Design review of a minibinder against the copper chaperone PCu(A)C

The target is PCu(A)C, a bacterial copper chaperone. Its binding site is a surface of strands and adjoining loops, rich in methionine and interspersed with polar side chains.

Target sequence: MEFKTLKLIFKQLFNLALLSGLSFTAYAQVVLVDGYVRAMPPTVPNSAAYITVENHGDATRLVAVDAPFAKEAQLHTLIEENGMIKMRQVEGFDIDSHGSLVLSESGNHIMLMGLTSPLVIDSSVDMTLKFADGTTQKISLPVKKQAEQSDGAHHHHHH

Starting binder, 64 residues: SEEERMTEIRIQILFMYFIQGMTYKEIIKEADELSAGLSEENKQKLKDYAKALFEYYDGDPENN

In silico complex, binder last:
Amino acid sequence: MEFKTLKLIFKQLFNLALLSGLSFTAYAQVVLVDGYVRAMPPTVPNSAAYITVENHGDATRLVAVDAPFAKEAQLHTLIEENGMIKMRQVEGFDIDSHGSLVLSESGNHIMLMGLTSPLVIDSSVDMTLKFADGTTQKISLPVKKQAEQSDGAHHHHHH
Amino acid sequence: SEEERMTEIRIQILFMYFIQGMTYKEIIKEADELSAGLSEENKQKLKDYAKALFEYYDGDPENN
């Protein structure tokens, strides 16, 4: 009785150890969770990218973005100047250890300048995120007109 | 330079449209103030920029 029970326990421990080992994978330290690039009419040479990333490693800083479909990509924040909210370029965004960075439509974001090809709805574009420690992260983002259904825009009864 | 001012005003028009939710008439009024001293050609380009946003996302802006 006890020998059969002990044997079963060893089999379960062995299977759990195998499962744990099979589940071990190397993950990138900064991981894209969600994002998109805003579609624009062809006569508008600017757009924006919005992303959410999670940092599974030590604290870092997003310091640059390379976007081959634009002449320049800048990191932007909101400032108030003369009673008016404006966008301004910044040198980077800190990302805490085990924290998140949210670049959103109503906040900090990636500004895309001098688009060299059209941003077609339902296509994808590639970007490279560059971090202060010299590491990079390649990402692929869908091109969308907007994230239009998040709160039901018509609830506010505005045009 | 005038070109740098145009770029800054275009970015501000995007902010006024997407973030502040301003109407076409409100954006045109702000763009006119921001474009003081620019050529008439460049002032018209800023109006056309705003119009393109409204036509793409909302339809004919002159009805708003």
């Amino acid at each position: 009785m006890e020998f059969k029970t002990l044997k079963l326990i060893f089999k379960q421990l062995f299977n759990l150890a195998l499962l744990s080992g099979l589940s071990f994978t190397a993950y990138a330290q900064v991981v894209l969770v969600d994002g998109y690039v805003r579609a624009m009419p062809p006569t508008v040479p600017n757009s924006a990218a919005y992303i959410t990333v999670e940092n599974h490693g030590d604290a870092t800083r997003l310091v640059a973005v390379d976007a081959p479909f634009a002449k320049e990509a800048q990191l932007h924040t909101l400032i108030e100047e003369n009673g008016m909210i404006k966008m301004r370029q910044v040198e980077g965004f800190d990302i805490d250890s085990h924290g998140s960075l949210v670049l959103s439509e109503s906040g900090n974001h990636i500004m895309l300048m001098g688009l060299t090809s059209p941003l077609v709805i339902d296509s994808s574009v590639d970007m490279t995120l560059k971090f202060a420690d010299g590491t990079t992260q390649k990402i692929s983002l869908p091109v969308k007109k907007q994230a239009e259904q998040s709160d039901g825009a018509h609830h506010h009864h505005h045009h | 330079s005038e070109e740098e001012r145009m770029t800054e005003i275009r970015i501000q028009i995007l902010f006024m449209y997407f973030i502040q939710g301003m109407t076409y008439k409100e954006i045109i009024k702000e763009a006119d103030e921001l474009s003081a001293g620019l050529s008439e050609e460049n002032k018209q380009k800023l109006k056309d920029y705003a119009k393109a946003l409204f036509e793409y996302y909302d339809g004919d802006p002159e009805n708003n």

Helix 1 of the starting binder lies across target M87, M111 and M113, while helix 3 meets the loop around target M40 and V44 and reaches target K145. All structures and outcomes here come from computation, with nothing measured in an assay. Each variant is compared with its parent, the best design up to that point. Residues belong to the binder unless marked as the target's.

1. Consider A52->L, which is predicted to worsen binding. In the parent, A52 on helix 3 just grazes target P41, T43 and V44. With leucine there, the binder cannot be placed reliably on the target. A likely reason is that the helix runs too close to this loop to admit a larger side chain, so alanine stays.

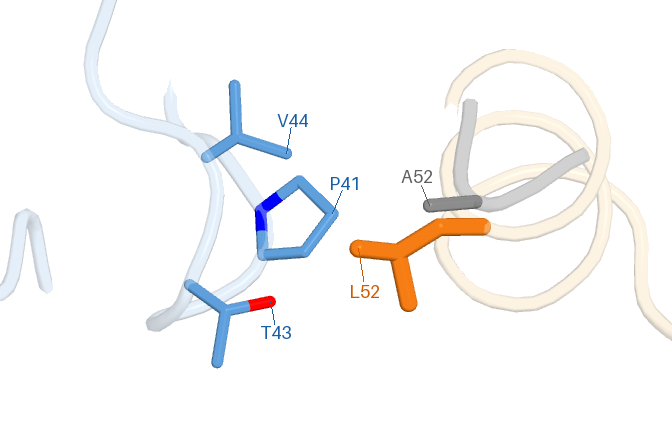
A52->L beside target P41, T43 and V44, with the old side chain in gray, the new one in orange and target residues in blue. Throughout, dashed lines are the polar contacts of just the one model drawn; the discussion ignores those that don't recur across predictions.

2. The E30->L variant has been compared with the parent, and its predicted binding is about equivalent. E30 on helix 2 only brushes target M84, and leucine finds no lasting partner. The position seems too peripheral for added hydrophobicity to help, and the parent is kept.

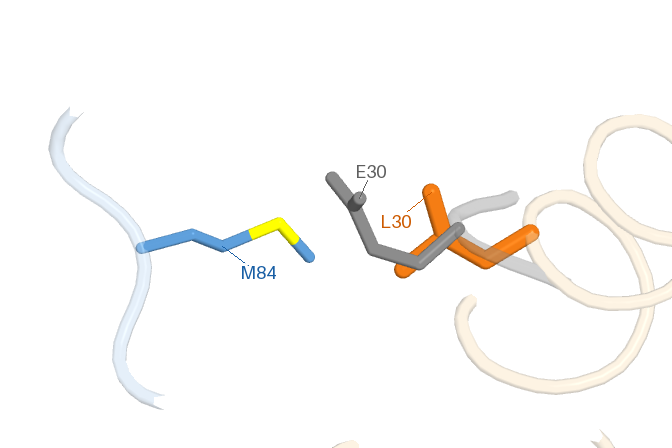
E30->L shown with target M84.

3. Versus the parent, A52->R is expected to bind worse. Alanine's light contact with target P41, T43 and V44 gives way to an uncertain binding arrangement. Since a flexible, charged side chain and a hydrophobic one both lose here, size is the likeliest common cause. A52 is retained.

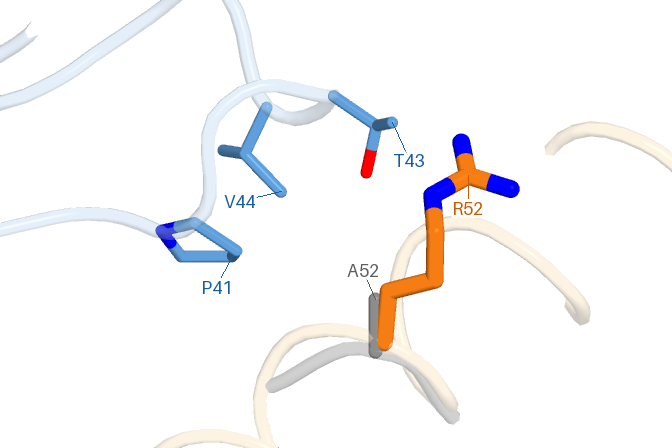
A52->R next to target P41, T43 and V44.

4. Relative to the parent, Y57->Q seems to strongly disfavor the modelled complex. Y57 on helix 3 hydrogen-bonds to the backbone of target A39 and K145 and also rests against the latter. The glutamine variant yields no dependable placement. Glutamine can form hydrogen bonds too, but probably lacks the reach and rigid ring needed to bridge these two segments. Tyrosine stays.

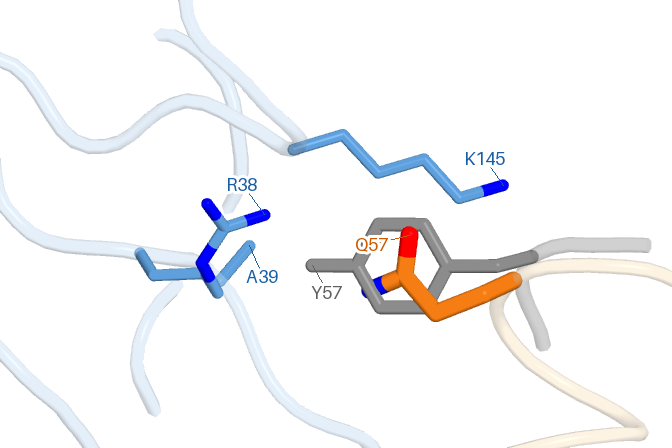
Y57->Q among target R38, A39 and K145.

5. Bearing the I11->N substitution, the binder is predicted to bind the target more strongly. I11 on helix 1 lies against target H76, M87, M111 and M113. Asparagine keeps the last two contacts and adds a hydrogen bond to target N46. Nearby, R10 now meets target P45, and L14 meets target S47. Pairing with a polar group beside the methionines plausibly outweighs the lost hydrophobic contact. This variant becomes the parent.

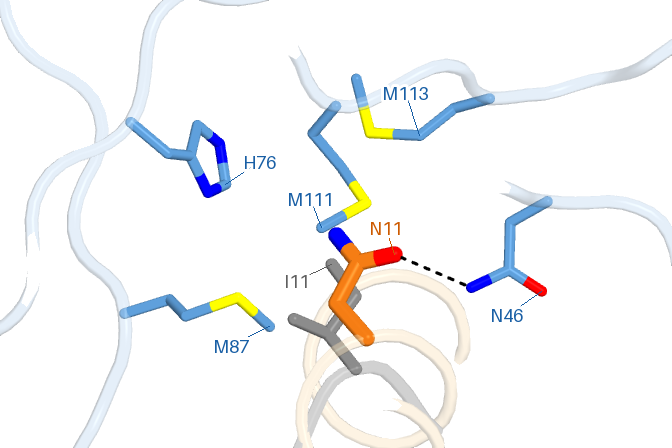
I11->N with target N46, H76, M87, M111 and M113.

6. Variant Y49->K, assessed against the target, shows a large loss in predicted affinity. Y49 on helix 3 covers target V44, P45 and N46, hydrogen-bonding to the last. With lysine, no well-defined complex emerges. A thin, charged chain presumably cannot replace a ring that supplies both a broad surface and a fixed hydroxyl. Y49 is kept.

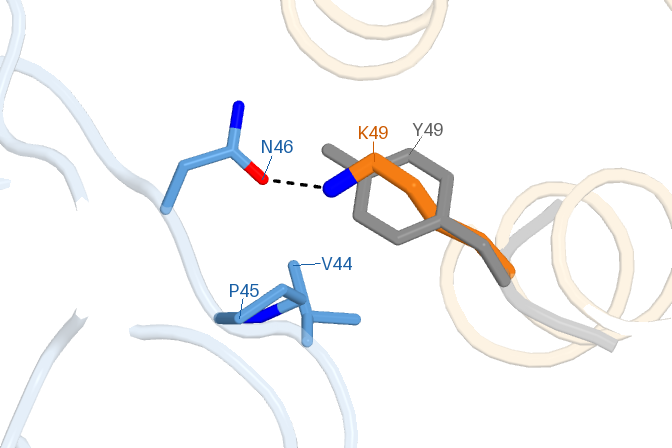
Y49->K alongside target V44, P45 and N46.

7. Consider R10->K, which is computed to worsen binding greatly. R10 on helix 1 leans on target P45, whereas the lysine variant's position on the target is unresolved. Both residues are positive, so charge alone is not enough. Arginine's flat guanidinium group may suit the proline ring better, though this contact hardly explains so large a loss. The parent stands.

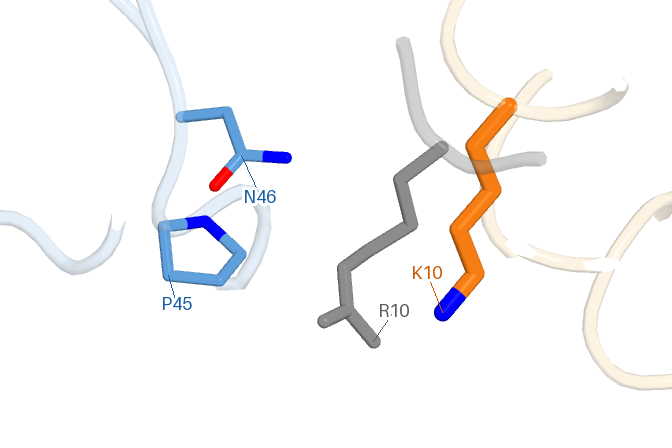
R10->K near target P45 and N46.

8. The N11->Y variant has been weighed against the parent, and its modelled binding is far worse. Tyrosine touches target M87, H109 and M111 but gives up the hydrogen bond to target N46 and the contact with target M113. L14 also loses target N46 and S47, while T23 and F54 pick up target H158. The bulky ring appears to shift the binder in its site, so N11 remains.

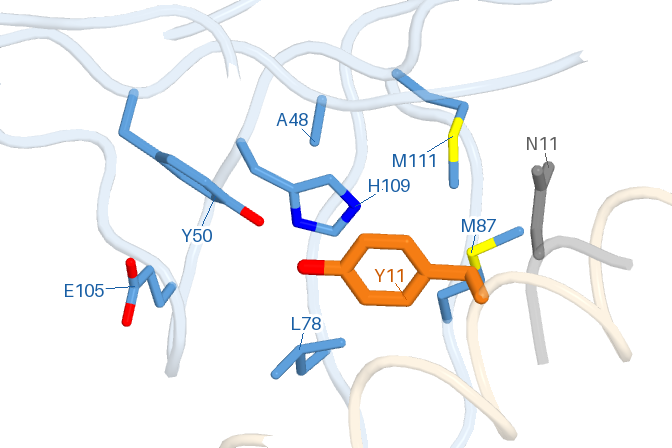
N11->Y amid target residues including M87, H109 and M111.

9. Versus the parent, I19->K is predicted to bind far worse. I19 on helix 1 only skims target E105 and S106. Lysine lies along target E105 and hydrogen-bonds to the backbone of target G107. These added contacts do not explain the loss, although the cost of partly burying a charge may contribute. The substitution is dropped.

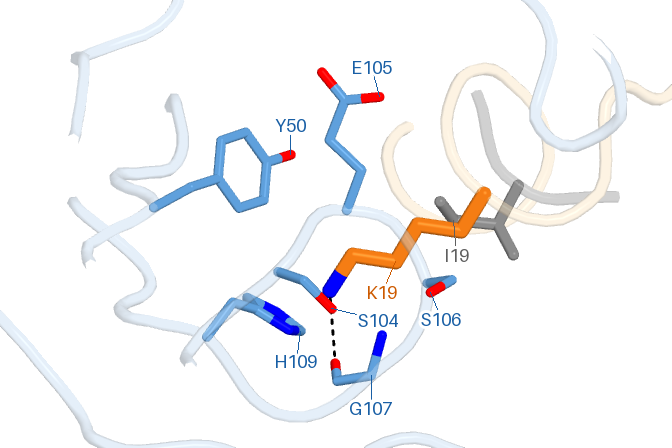
I19->K with target residues including E105, S106 and G107.

10. Relative to the parent, F18->Q is expected to sharply disfavor complex formation. F18 on helix 1 sits against target R38 and M40, and with glutamine the binding geometry becomes unreliable. Aromatic rings pair well with both arginine and methionine, a role that a smaller, polar amide probably cannot fill. F18 stays.

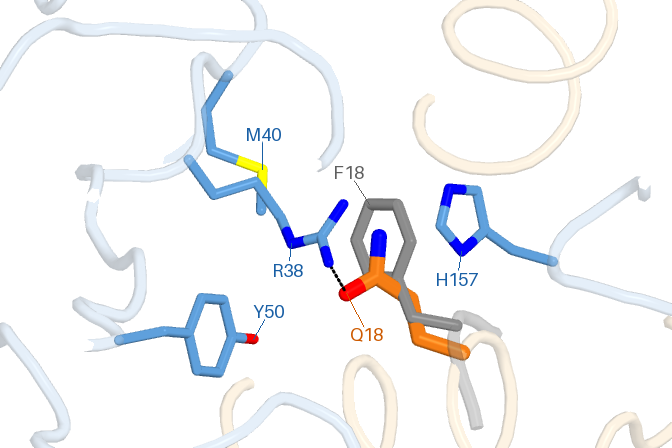
F18->Q with target R38, M40, Y50 and H157.

11. Bearing the F18->W substitution, the binder is computed to bind much less strongly. Phenylalanine's fit against target R38 and M40 again gives way to a poorly defined complex. Together with the glutamine result, this suggests that the site needs phenylalanine's particular size and shape, with aromatic character alone being insufficient. The parent is unchanged.

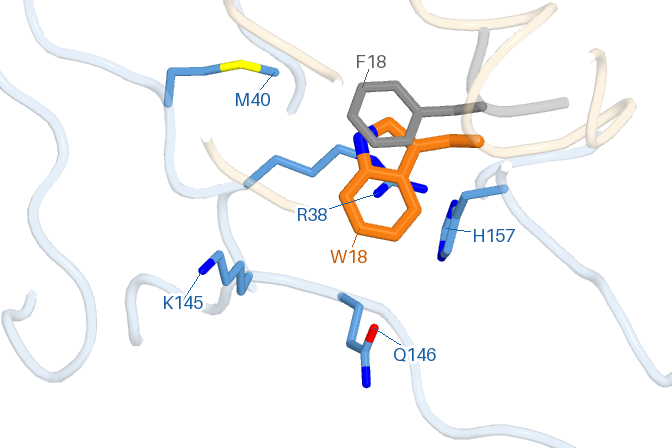
F18->W beside target residues including R38, M40 and K145.

12. Variant L14->F, assessed against the target, shows a large gain in predicted affinity. L14 on helix 1 contacts target N46 and S47. Phenylalanine leaves the first, keeps the second and extends to target R38, M40, A48 and M111. The ring seems to fill space over the strands that leucine leaves open, linking the patches used by N11 and F18. This variant is the new parent.

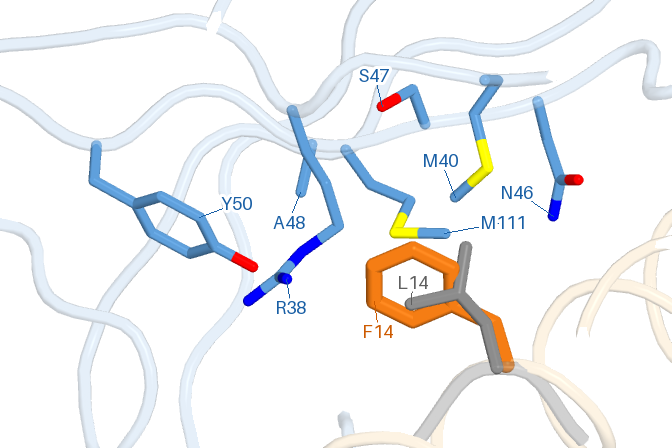
L14->F among target residues including R38, M40, S47, A48 and M111.

13. Consider D58->G, which is predicted to leave binding about the same. D58 on helix 3 grazes target H155 and H157, in a histidine tail that resembles a purification tag. Glycine makes no persistent contact, while Y57 gains one with target M40. The aspartate apparently contributes little, but removing it brings no advantage, so it stays.

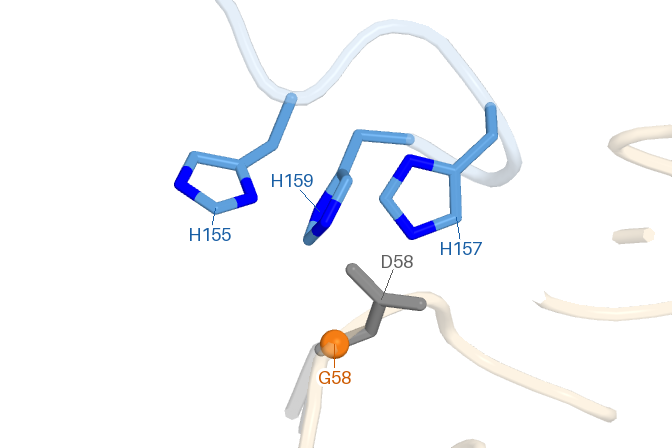
D58->G near target H155, H157 and H159.

14. The R10->Y/F15->L/I19->V variant has been compared with the parent, and its predicted binding is better. All three positions lie on helix 1. Y10 keeps arginine's contact with target P45 and adds a backbone hydrogen bond with target N46. L15 meets target L78, I85, K86 and M87, as F15 does in the parent. Where I19 brushes target E105, V19 also skims target L78, I85 and A153.

Elsewhere, M16 and E30 settle against target M84 and Q20 hydrogen-bonds to the backbone of target I85, while L53 loses target V44. Smaller residues at 15 and 19 may let the helix approach that strand, and tyrosine shares the flatness of arginine's tip, but no substitution can be credited separately. All three pass into the new parent.

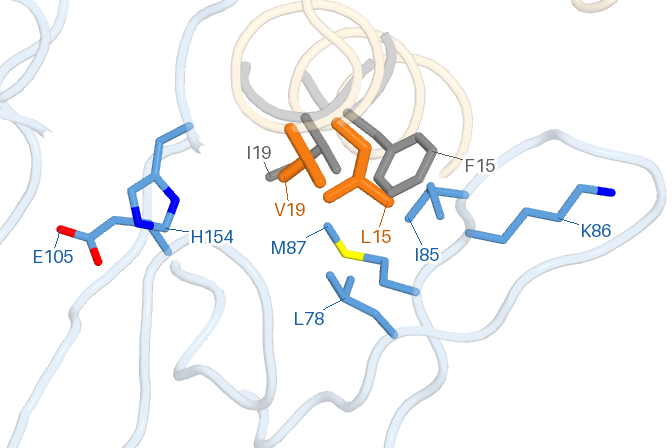
F15->L/I19->V with target L78, I85, K86, M87, E105 and H154.

15. Versus the parent, L15->V is expected to bind about equally well. Valine holds on to target I85 and M87 but no longer reaches target L78 or K86. Meanwhile Q12 meets target K86 and M22 meets target M84, which may compensate for the shorter side chain. Leucine is retained.

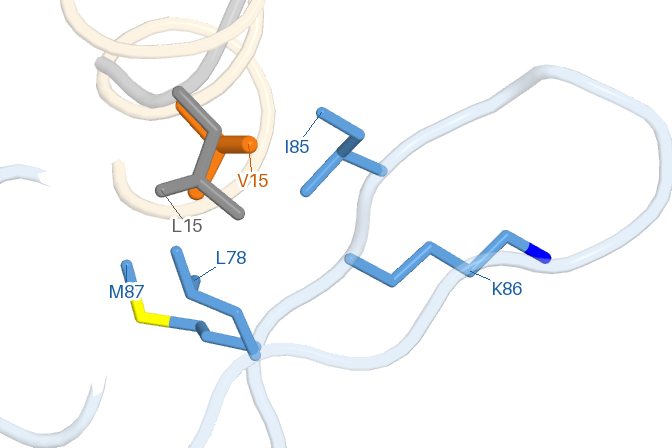
L15->V beside target L78, I85, K86 and M87.

16. Relative to the parent, Y17->H seems to leave modelled complex formation essentially unaffected. Y17 on helix 1 has only a glancing contact with target H155, and histidine has no stable one. Unlike its neighbor F18, this ring appears to lie outside the main interface. The parent keeps Y17.

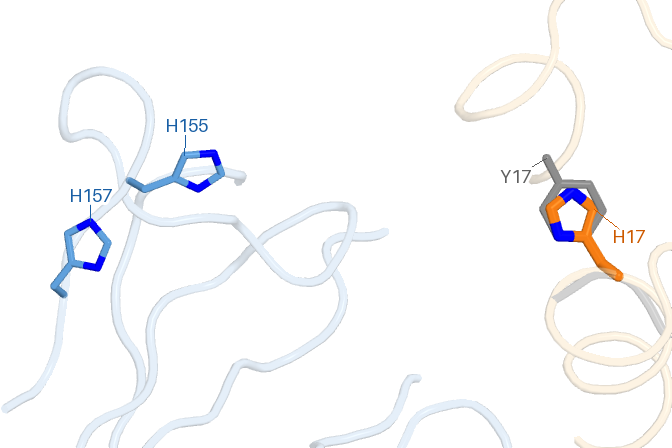
Y17->H shown with target H155 and H157.

17. Bearing the N64->Q substitution, the binder is predicted to bind with roughly unchanged strength. This residue ends the binder's terminal loop, and neither amide engages the target consistently, so the extra methylene probably has nothing to act on. N64 stays.

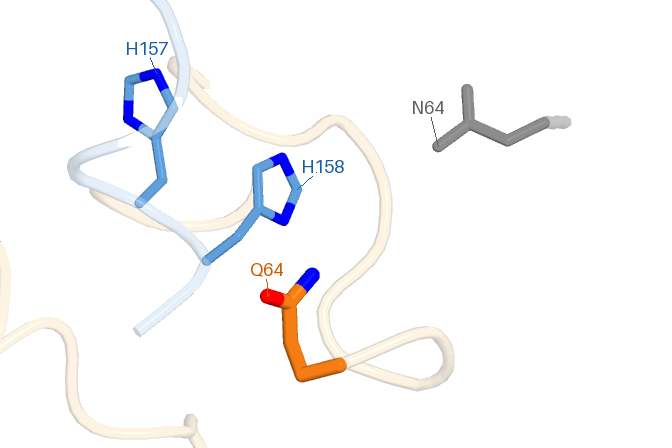
N64->Q near target H157 and H158, with the old binder superimposed on the new pose.

The best design overall is variant 14, which carries R10->Y/I11->N/L14->F/F15->L/I19->V. Its predicted binding is far better than that of the start, and its interface is modelled with confidence.

Final sequence: SEEERMTEIYNQIFLMYFVQGMTYKEIIKEADELSAGLSEENKQKLKDYAKALFEYYDGDPENN

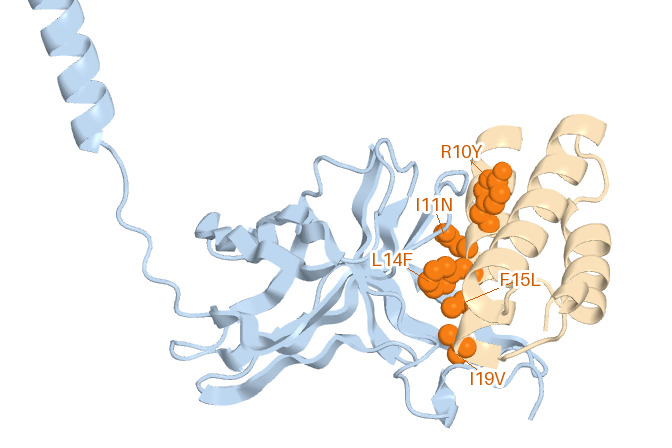
The whole final complex, with the target in pale blue, the binder in pale orange and side chains that differ from the start as orange spheres.

On helix 1, the predictions favor phenylalanines at 14 and 18 against target R38 and M40, with a compact asparagine at 11 hydrogen-bonding to target N46. Position 10 appears to suit a flat group, from arginine or tyrosine, beside target P45. Position 15 accepts hydrophobic side chains of several sizes against target I85 and M87, and position 19 accommodates isoleucine or valine. On helix 3, they favor tyrosine at 49 along target V44 to N46, tyrosine at 57 between target A39 and K145, and a small alanine at 52 beside target P41.

The predictions argue against bulk at 11 or 52, lysine at 10, 19 or 49, glutamine at 18 or 57, and tryptophan at 18. The substitutions tried at 17, 30, 58 and 64 make little computed difference. What the models reward is a close aromatic fit around target M40, supported by well-placed hydrogen bonds to target N46 and the target backbone.